Substitutions in a minibinder against a bacterial DUF4258 protein

The starting design was a 77-residue minibinder that lay with its first strand alongside a strand of its target, a bacterial DUF4258 domain-containing protein. Nothing was measured in a lab: every structure and every effect came from a computer prediction.

The target sequence, possibly one domain of the protein: MNFIFSNHALQELQRRGLQQNMVESVLNNPQQIIEEKEGRKAYQSQVDFGGGKIYLVRVIVADNIDPAVVITAYRTSKITKYWI

The starting binder: SEEERELFRRLFEAFSPLIERAGGRLTLERRPRESESGEEFEYALVVDLGGTKPIYRKEDLDSLEKFMDFVRSALAQ

This is the structural model for those sequences.
């Protein structure tokens, strides 16, 4: 599936210091894909950001359209809140 | 159902490390199910070992267990 990033998503990546290529790796090889509200999905993986510091990277996607649109992305230490 | 969610969570946790050792990726998907009762979900495990991407739903779990036996045997070498 092909993905494009909204301008909002690109701004959020810069603000949060997330590399677009890392977000793309989660999109292409997610550990989990979870239905969210309003027809959106979270593509998510646990990622080692160095030194064994594991965060959950969540990428919110509207994939009921082609190409799919990345709405936003973020990392969180609150893994148990979102992880199945 | 919550039983199905917990089952698939346990399967994902048990099998994901083995699939990764074999060079692949295991993805757990939660999808909406069309139902009169609203927010029903179904779960699936998708295996990617560099070829086809077989999908294992609740009705496919016997096949998944057989496949994982093969994976374990291959990793023991």
């Amino acid at each position: 599936m092909n993905f494009i990033f909204s301008n909002h998503a690109l701004q959020e990546l810069q603000r949060r210091g997330l590399q677009q290529n890392m977000v793309e790796s989660v999109l292409n090889n997610p550990q989990q894909i979870i239905e969210e509200k309003e027809g959106r999905k979270a593509y998510q993986s646990q990622v080692d950001f160095g030194g064994g510091k594991i965060y959950l990277v969540r990428v919110i996607v509207a994939d009921n359209i082609d190409p799919a649109v990345v709405i936003t992305a973020y990392r969180t230490s609150k893994i148990t809140k979102y992880w199945i | 159902s919550e039983e199905e969610r917990e089952l698939f969570r346990r399967l994902f946790e048990a099998f994901s490390p083995l699939i990764e050792r074999a060079g692949g990726r295991l993805t757990l998907e939660r999808r909406p199910r069309e139902s009169e009762s609203g927010e029903e979900f179904e779960y699936a495990l998708v295996v990617d070992l560099g070829g086809t991407k077989p999908i294992y739903r609740k009705e496919d779990l016997d096949s998944l267990e057989k496949f994982m036996d093969f994976v374990r045997s291959a990793l023991a070498q």

Binder L28 made backbone hydrogen bonds with target Q31 and I33, and binder R30 continued the pairing with target I33 and E35. Binder R25 and T27 hydrogen-bonded to the backbone of a target loop at N29 and P30, respectively, while binder E29 rested on target I33 and binder P32 on target E35. From the binder's first helix, R9 reached target I84 and F12 reached target Q31. Each step made one substitution in the best design so far, called the current lead.

Step 1 was L28->K, in the binder's first strand, where the leucine paired with the target backbone and lay against target Q32 and I84. The variant ranked lower than the starting design and was dropped. It could not be placed on the target with confidence, so there were no new contacts to inspect. A charged lysine was probably a poor partner for the nonpolar side chain of I84.

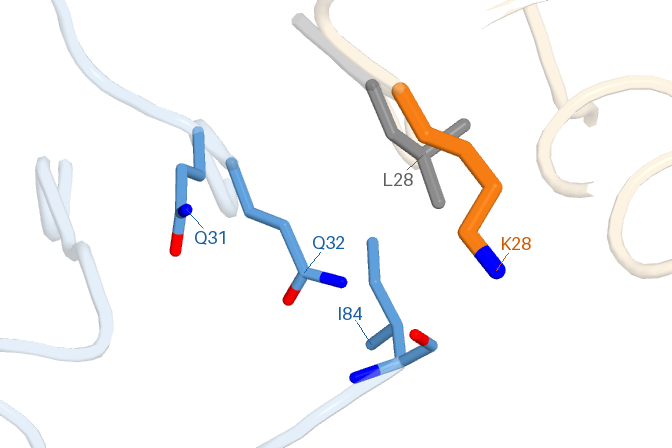
L28->K near target Q31, Q32 and I84, with the old side chain in gray, the new one in orange and target residues in blue. These views use one predicted model apiece and draw its polar contacts as dashes; the discussion ignores those that don't recur across predictions.

Step 2 made T27->K one position earlier. The threonine hydrogen-bonded to the backbone of target P30 and nestled among P30, Q32 and I33. This design came out behind in the prediction, leaving the lead unchanged. No reliable arrangement of the two chains emerged. A short, branched side chain with a hydroxyl may fit this spot in a way that a long, flexible lysine cannot.

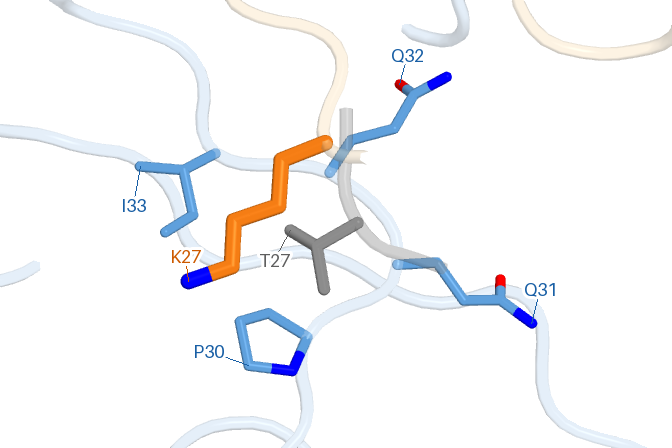
T27->K with target P30, Q31, Q32 and I33.

In step 3, R9->D replaced the helix arginine that leaned on target I84. The substitution was expected to hurt and was not kept. The binder's position became uncertain. Aspartate is much shorter than arginine and opposite in charge, so it may have lost the contact or been repelled by the carboxylate at I84, where the modelled target chain ends.

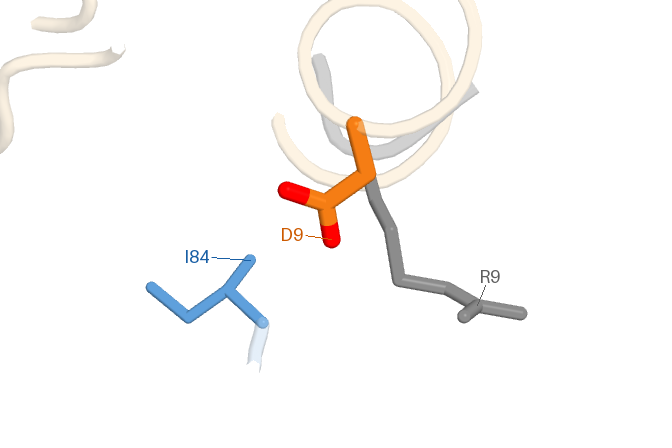
R9->D laid onto the earlier design's pose, beside target I84.

Step 4 made F12->W in the same helix, where the phenylalanine touched target Q31. The variant came out far ahead in the prediction and became the current lead, so later steps carried W12. The tryptophan kept the contact with Q31 and also reached target W83. Its larger ring system likely helped by bridging the target's strand and the loop at the end of its chain.

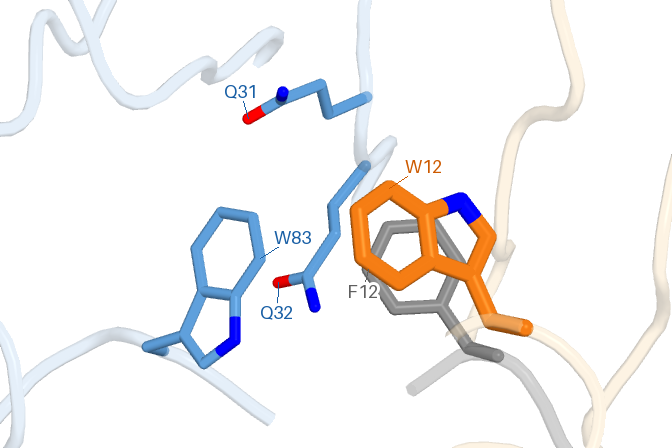
F12->W with target Q31, Q32 and W83.

Step 5 applied L28->K to this new lead, in which the leucine paired with target Q31 and I33 and touched I84. It ranked far lower and was discarded. As before, the prediction found no dependable placement, which suggests that W12 could not make up for a charge at this nonpolar contact.

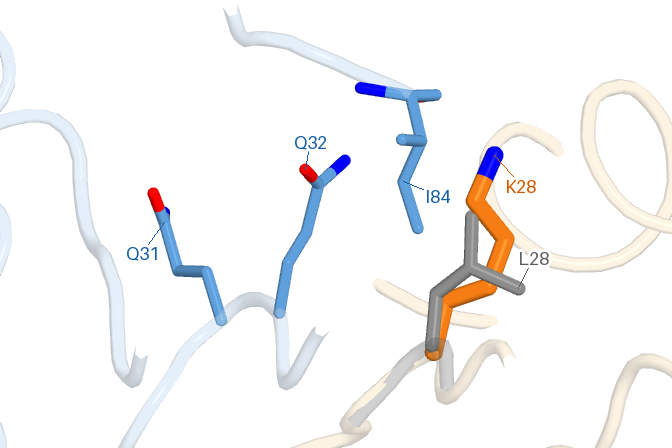
L28->K in the W12 design, with target Q31, Q32 and I84.

Step 6 was R30->Y. This strand arginine made backbone hydrogen bonds with target I33 and E35 and lay against I84. The design fell far behind the current lead in the prediction. Tyrosine kept the backbone bonds but touched target I34 in place of I84. Elsewhere, binder F41 met target E35, and binder R25 lost its hydrogen bond to target N29. The rigid ring may have disturbed the fit further along the strand, and losing the positive charge may also have mattered.

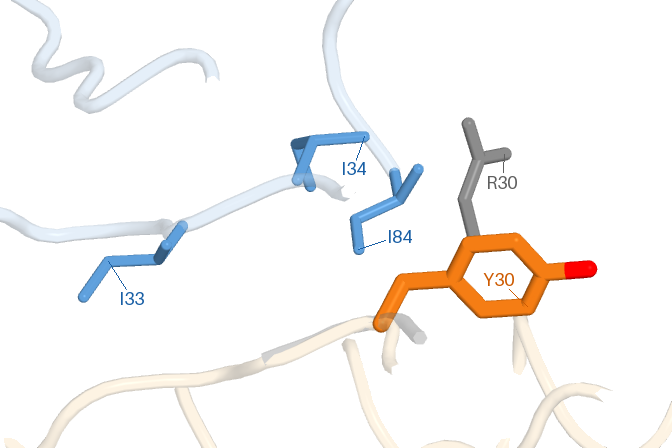
R30->Y with target I33, I34 and I84.

Step 7 tried R30->M on the same arginine, with its strand pairing and its contact with target I84. The result ranked lower, and arginine stayed. Methionine preserved the backbone bonds and the I84 contact and added target I34, so the contacts did not explain the loss. One possibility is that arginine's charge suited this acidic stretch of the target, around E35 and E36.

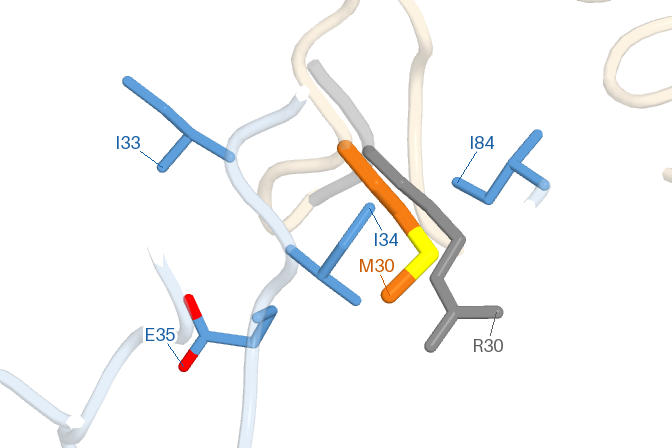
R30->M with target I33, I34, E35 and I84.

Step 8 returned to the helix with R9->E. In the current lead, the arginine both touched target I84 and hydrogen-bonded to its backbone. The substitution was expected to hurt badly and was set aside. The modelled complex was too uncertain to read. Glutamate reaches further than aspartate, yet neither can donate a hydrogen bond as arginine does, and both probably put an unwelcome negative charge by the target's chain end.

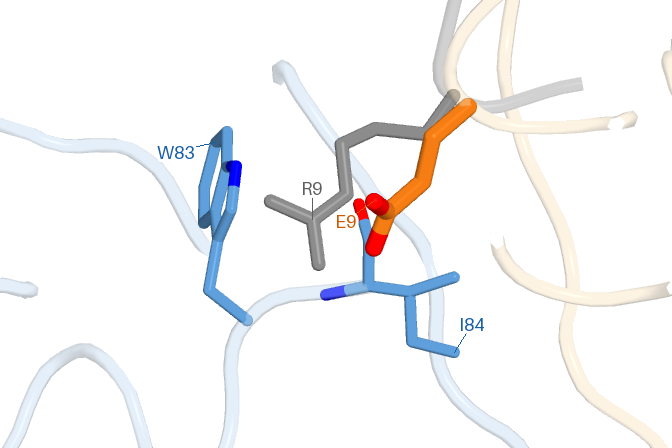
R9->E with target W83 and I84.

In step 9, L28->R replaced the leucine that paired with target Q31 and I33 and sat against I84. The variant ranked far below the current lead, which stood. It had no trustworthy position on the target. Like lysine, arginine presumably brought too much length and charge to a site suited to a compact hydrocarbon.

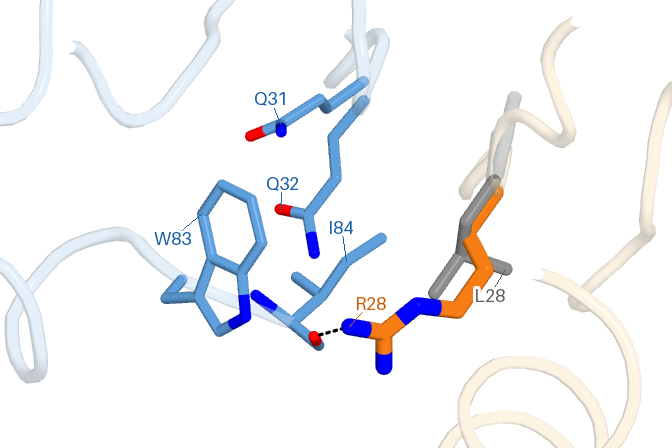
L28->R with target Q31, Q32, W83 and I84.

Step 10 made E29->I in the binder's strand, where the glutamate rested on target I33. This design came out ahead in the prediction and became the current lead, carrying F12->W + E29->I. The isoleucine lay against target E35 instead. Removing a negative charge near E35 may have eased repulsion, and isoleucine, which branches close to the backbone, also tends to favor a strand conformation.

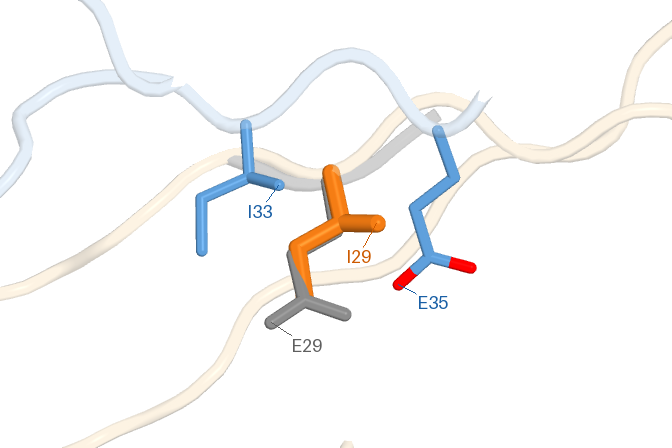
E29->I with target I33 and E35.

Step 11 was R31->N, further along the strand, where the arginine lay against target E35 and formed a salt bridge with it. The prediction put the variant far behind, and R31 was retained. Asparagine only grazed target E35 and K41, and binder I29 lost its contact with E35 too. A short, neutral side chain cannot form the salt bridge, which had probably helped hold this end of the strand in place.

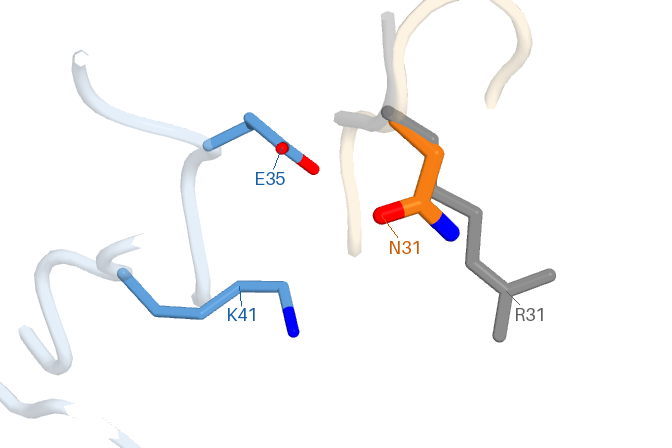
R31->N with target E35 and K41.

Step 12 introduced R30->L. In the current lead, this arginine's contacts were its backbone hydrogen bonds with target I33 and E35. Leucine ranked far lower and was not adopted. The binder could not be positioned reliably. Since leucine can make the same backbone bonds, the contacts offered little explanation, though tyrosine, methionine and leucine all removed a positive charge.

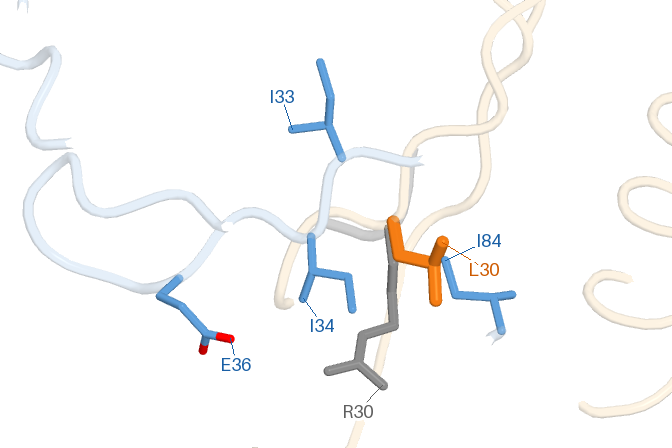
R30->L laid onto the earlier design's pose, with target I33, I34, E36 and I84.

Step 13 made L28->R in the lead that now contained I29. The leucine still paired with target Q31 and I33 and touched I84. The substitution was expected to hurt greatly, so the lead held. This time the contacts could be read: arginine kept the pairing and the I84 contact and added a hydrogen bond to the I84 backbone, while binder T27 gained target Q31. However, binder W12 lost target Q31 and W83, and binder Y43, in the second strand, lost target I84. Making room for arginine apparently cost the neighboring aromatic contacts more than the new bond was worth.

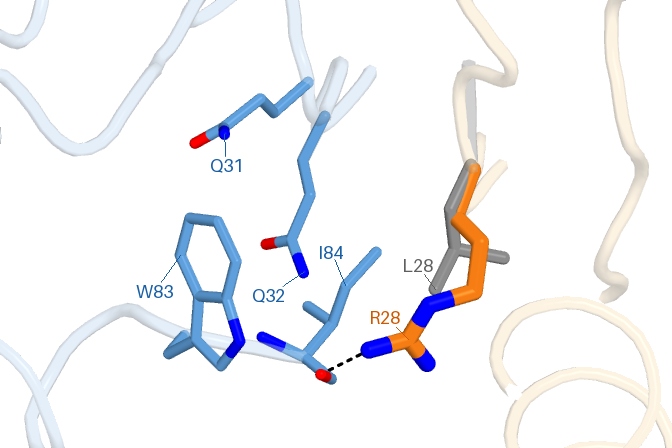
L28->R in the I29 design, with target Q31, Q32, W83 and I84.

Step 14 tried L28->I at that same leucine, paired with target Q31 and I33 and touching I84. The two designs came out about level in the prediction, and the lead kept leucine. Isoleucine reproduced those contacts, and binder T27 picked up target Q31. The site seemed to tolerate different branching when size and nonpolar character were preserved.

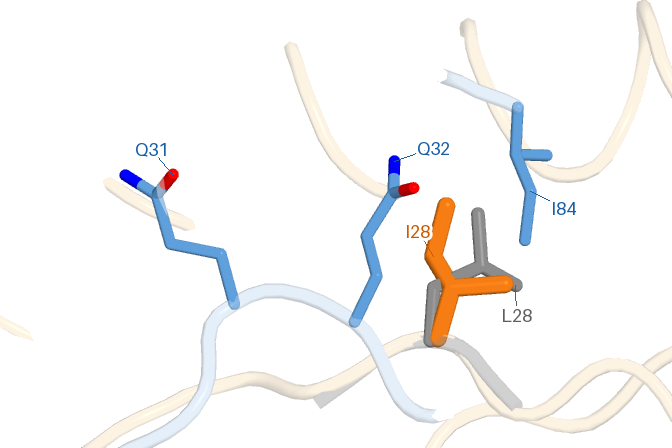
L28->I with target Q31, Q32 and I84.

In step 15, L26->Y changed a strand leucine that only brushed target P30 and Q31. The variant ranked far lower and was rejected. Tyrosine made faint contact with Q31, but the binder shifted on the target, separating binder W12 from target Q31 and breaking the hydrogen bond from binder R25 to target N29. The leucine may have supported the binder's own shape in a way that the bulkier ring could not.

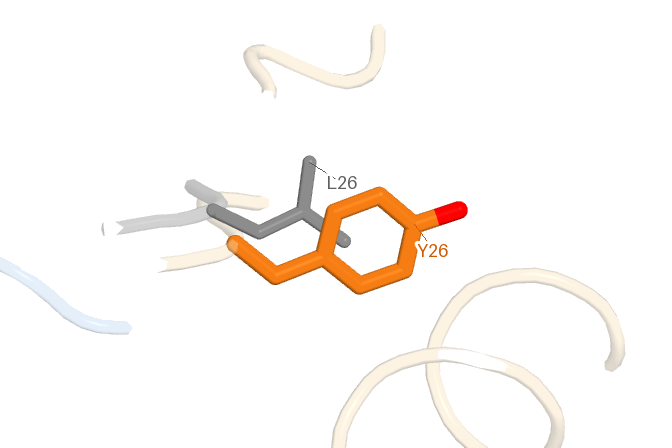
L26->Y, with no target residue close enough to be drawn.

Step 16 made L26->E, replacing the same leucine at the fringe of target P30 and Q31. It came out far behind in the prediction and was not kept. No convincing placement was found. The leucine's slight target contacts did not account for so large a loss, but both results would fit a role in the binder's own nonpolar packing.

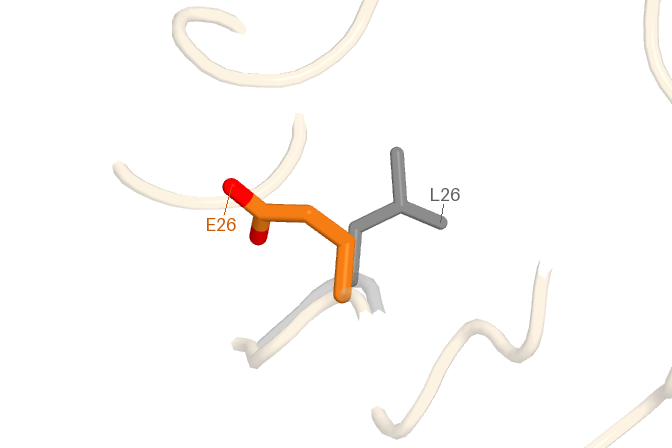
L26->E laid onto the earlier design's pose, with no target residue near enough to be drawn.

The best design overall was the lead from step 10, with F12->W + E29->I. It ranked far higher than the start, and its interface was predicted with confidence.

Its sequence: SEEERELFRRLWEAFSPLIERAGGRLTLIRRPRESESGEEFEYALVVDLGGTKPIYRKEDLDSLEKFMDFVRSALAQ

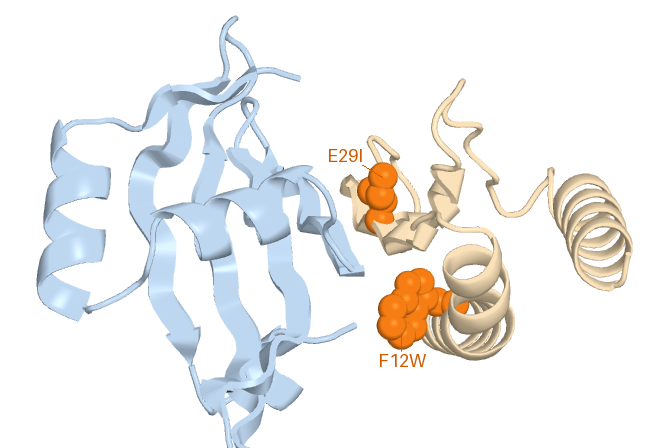
The whole final complex, with the target in pale blue, the binder in pale orange and the side chains from F12->W + E29->I as orange spheres.

For this target, the predictions favored a binder strand that pairs with target Q31, I33 and E35 through the backbone of binder positions 28 and 30, while binder R25 and T27 hold the target loop at N29 and P30. Beside that strand, they favored tryptophan at binder position 12, spanning target Q31 and W83. Binder R5, R9, L28 and Y43 gathered around target I84, although R5 and Y43 were never varied. Binder I29, R31 and P32 met target E35, with isoleucine preferred to glutamate at position 29 and arginine supplying the salt bridge at 31.

Elsewhere on the binder, the predictions favored leucine or isoleucine at 28, threonine at 27, arginine at 9 and 30, and leucine at 26, even though that leucine hardly met the target. They disfavored long, positive side chains at 27 and 28, acidic ones at 9, the neutral replacements tried at 30 and 31, and a bulky ring or a negative charge at 26.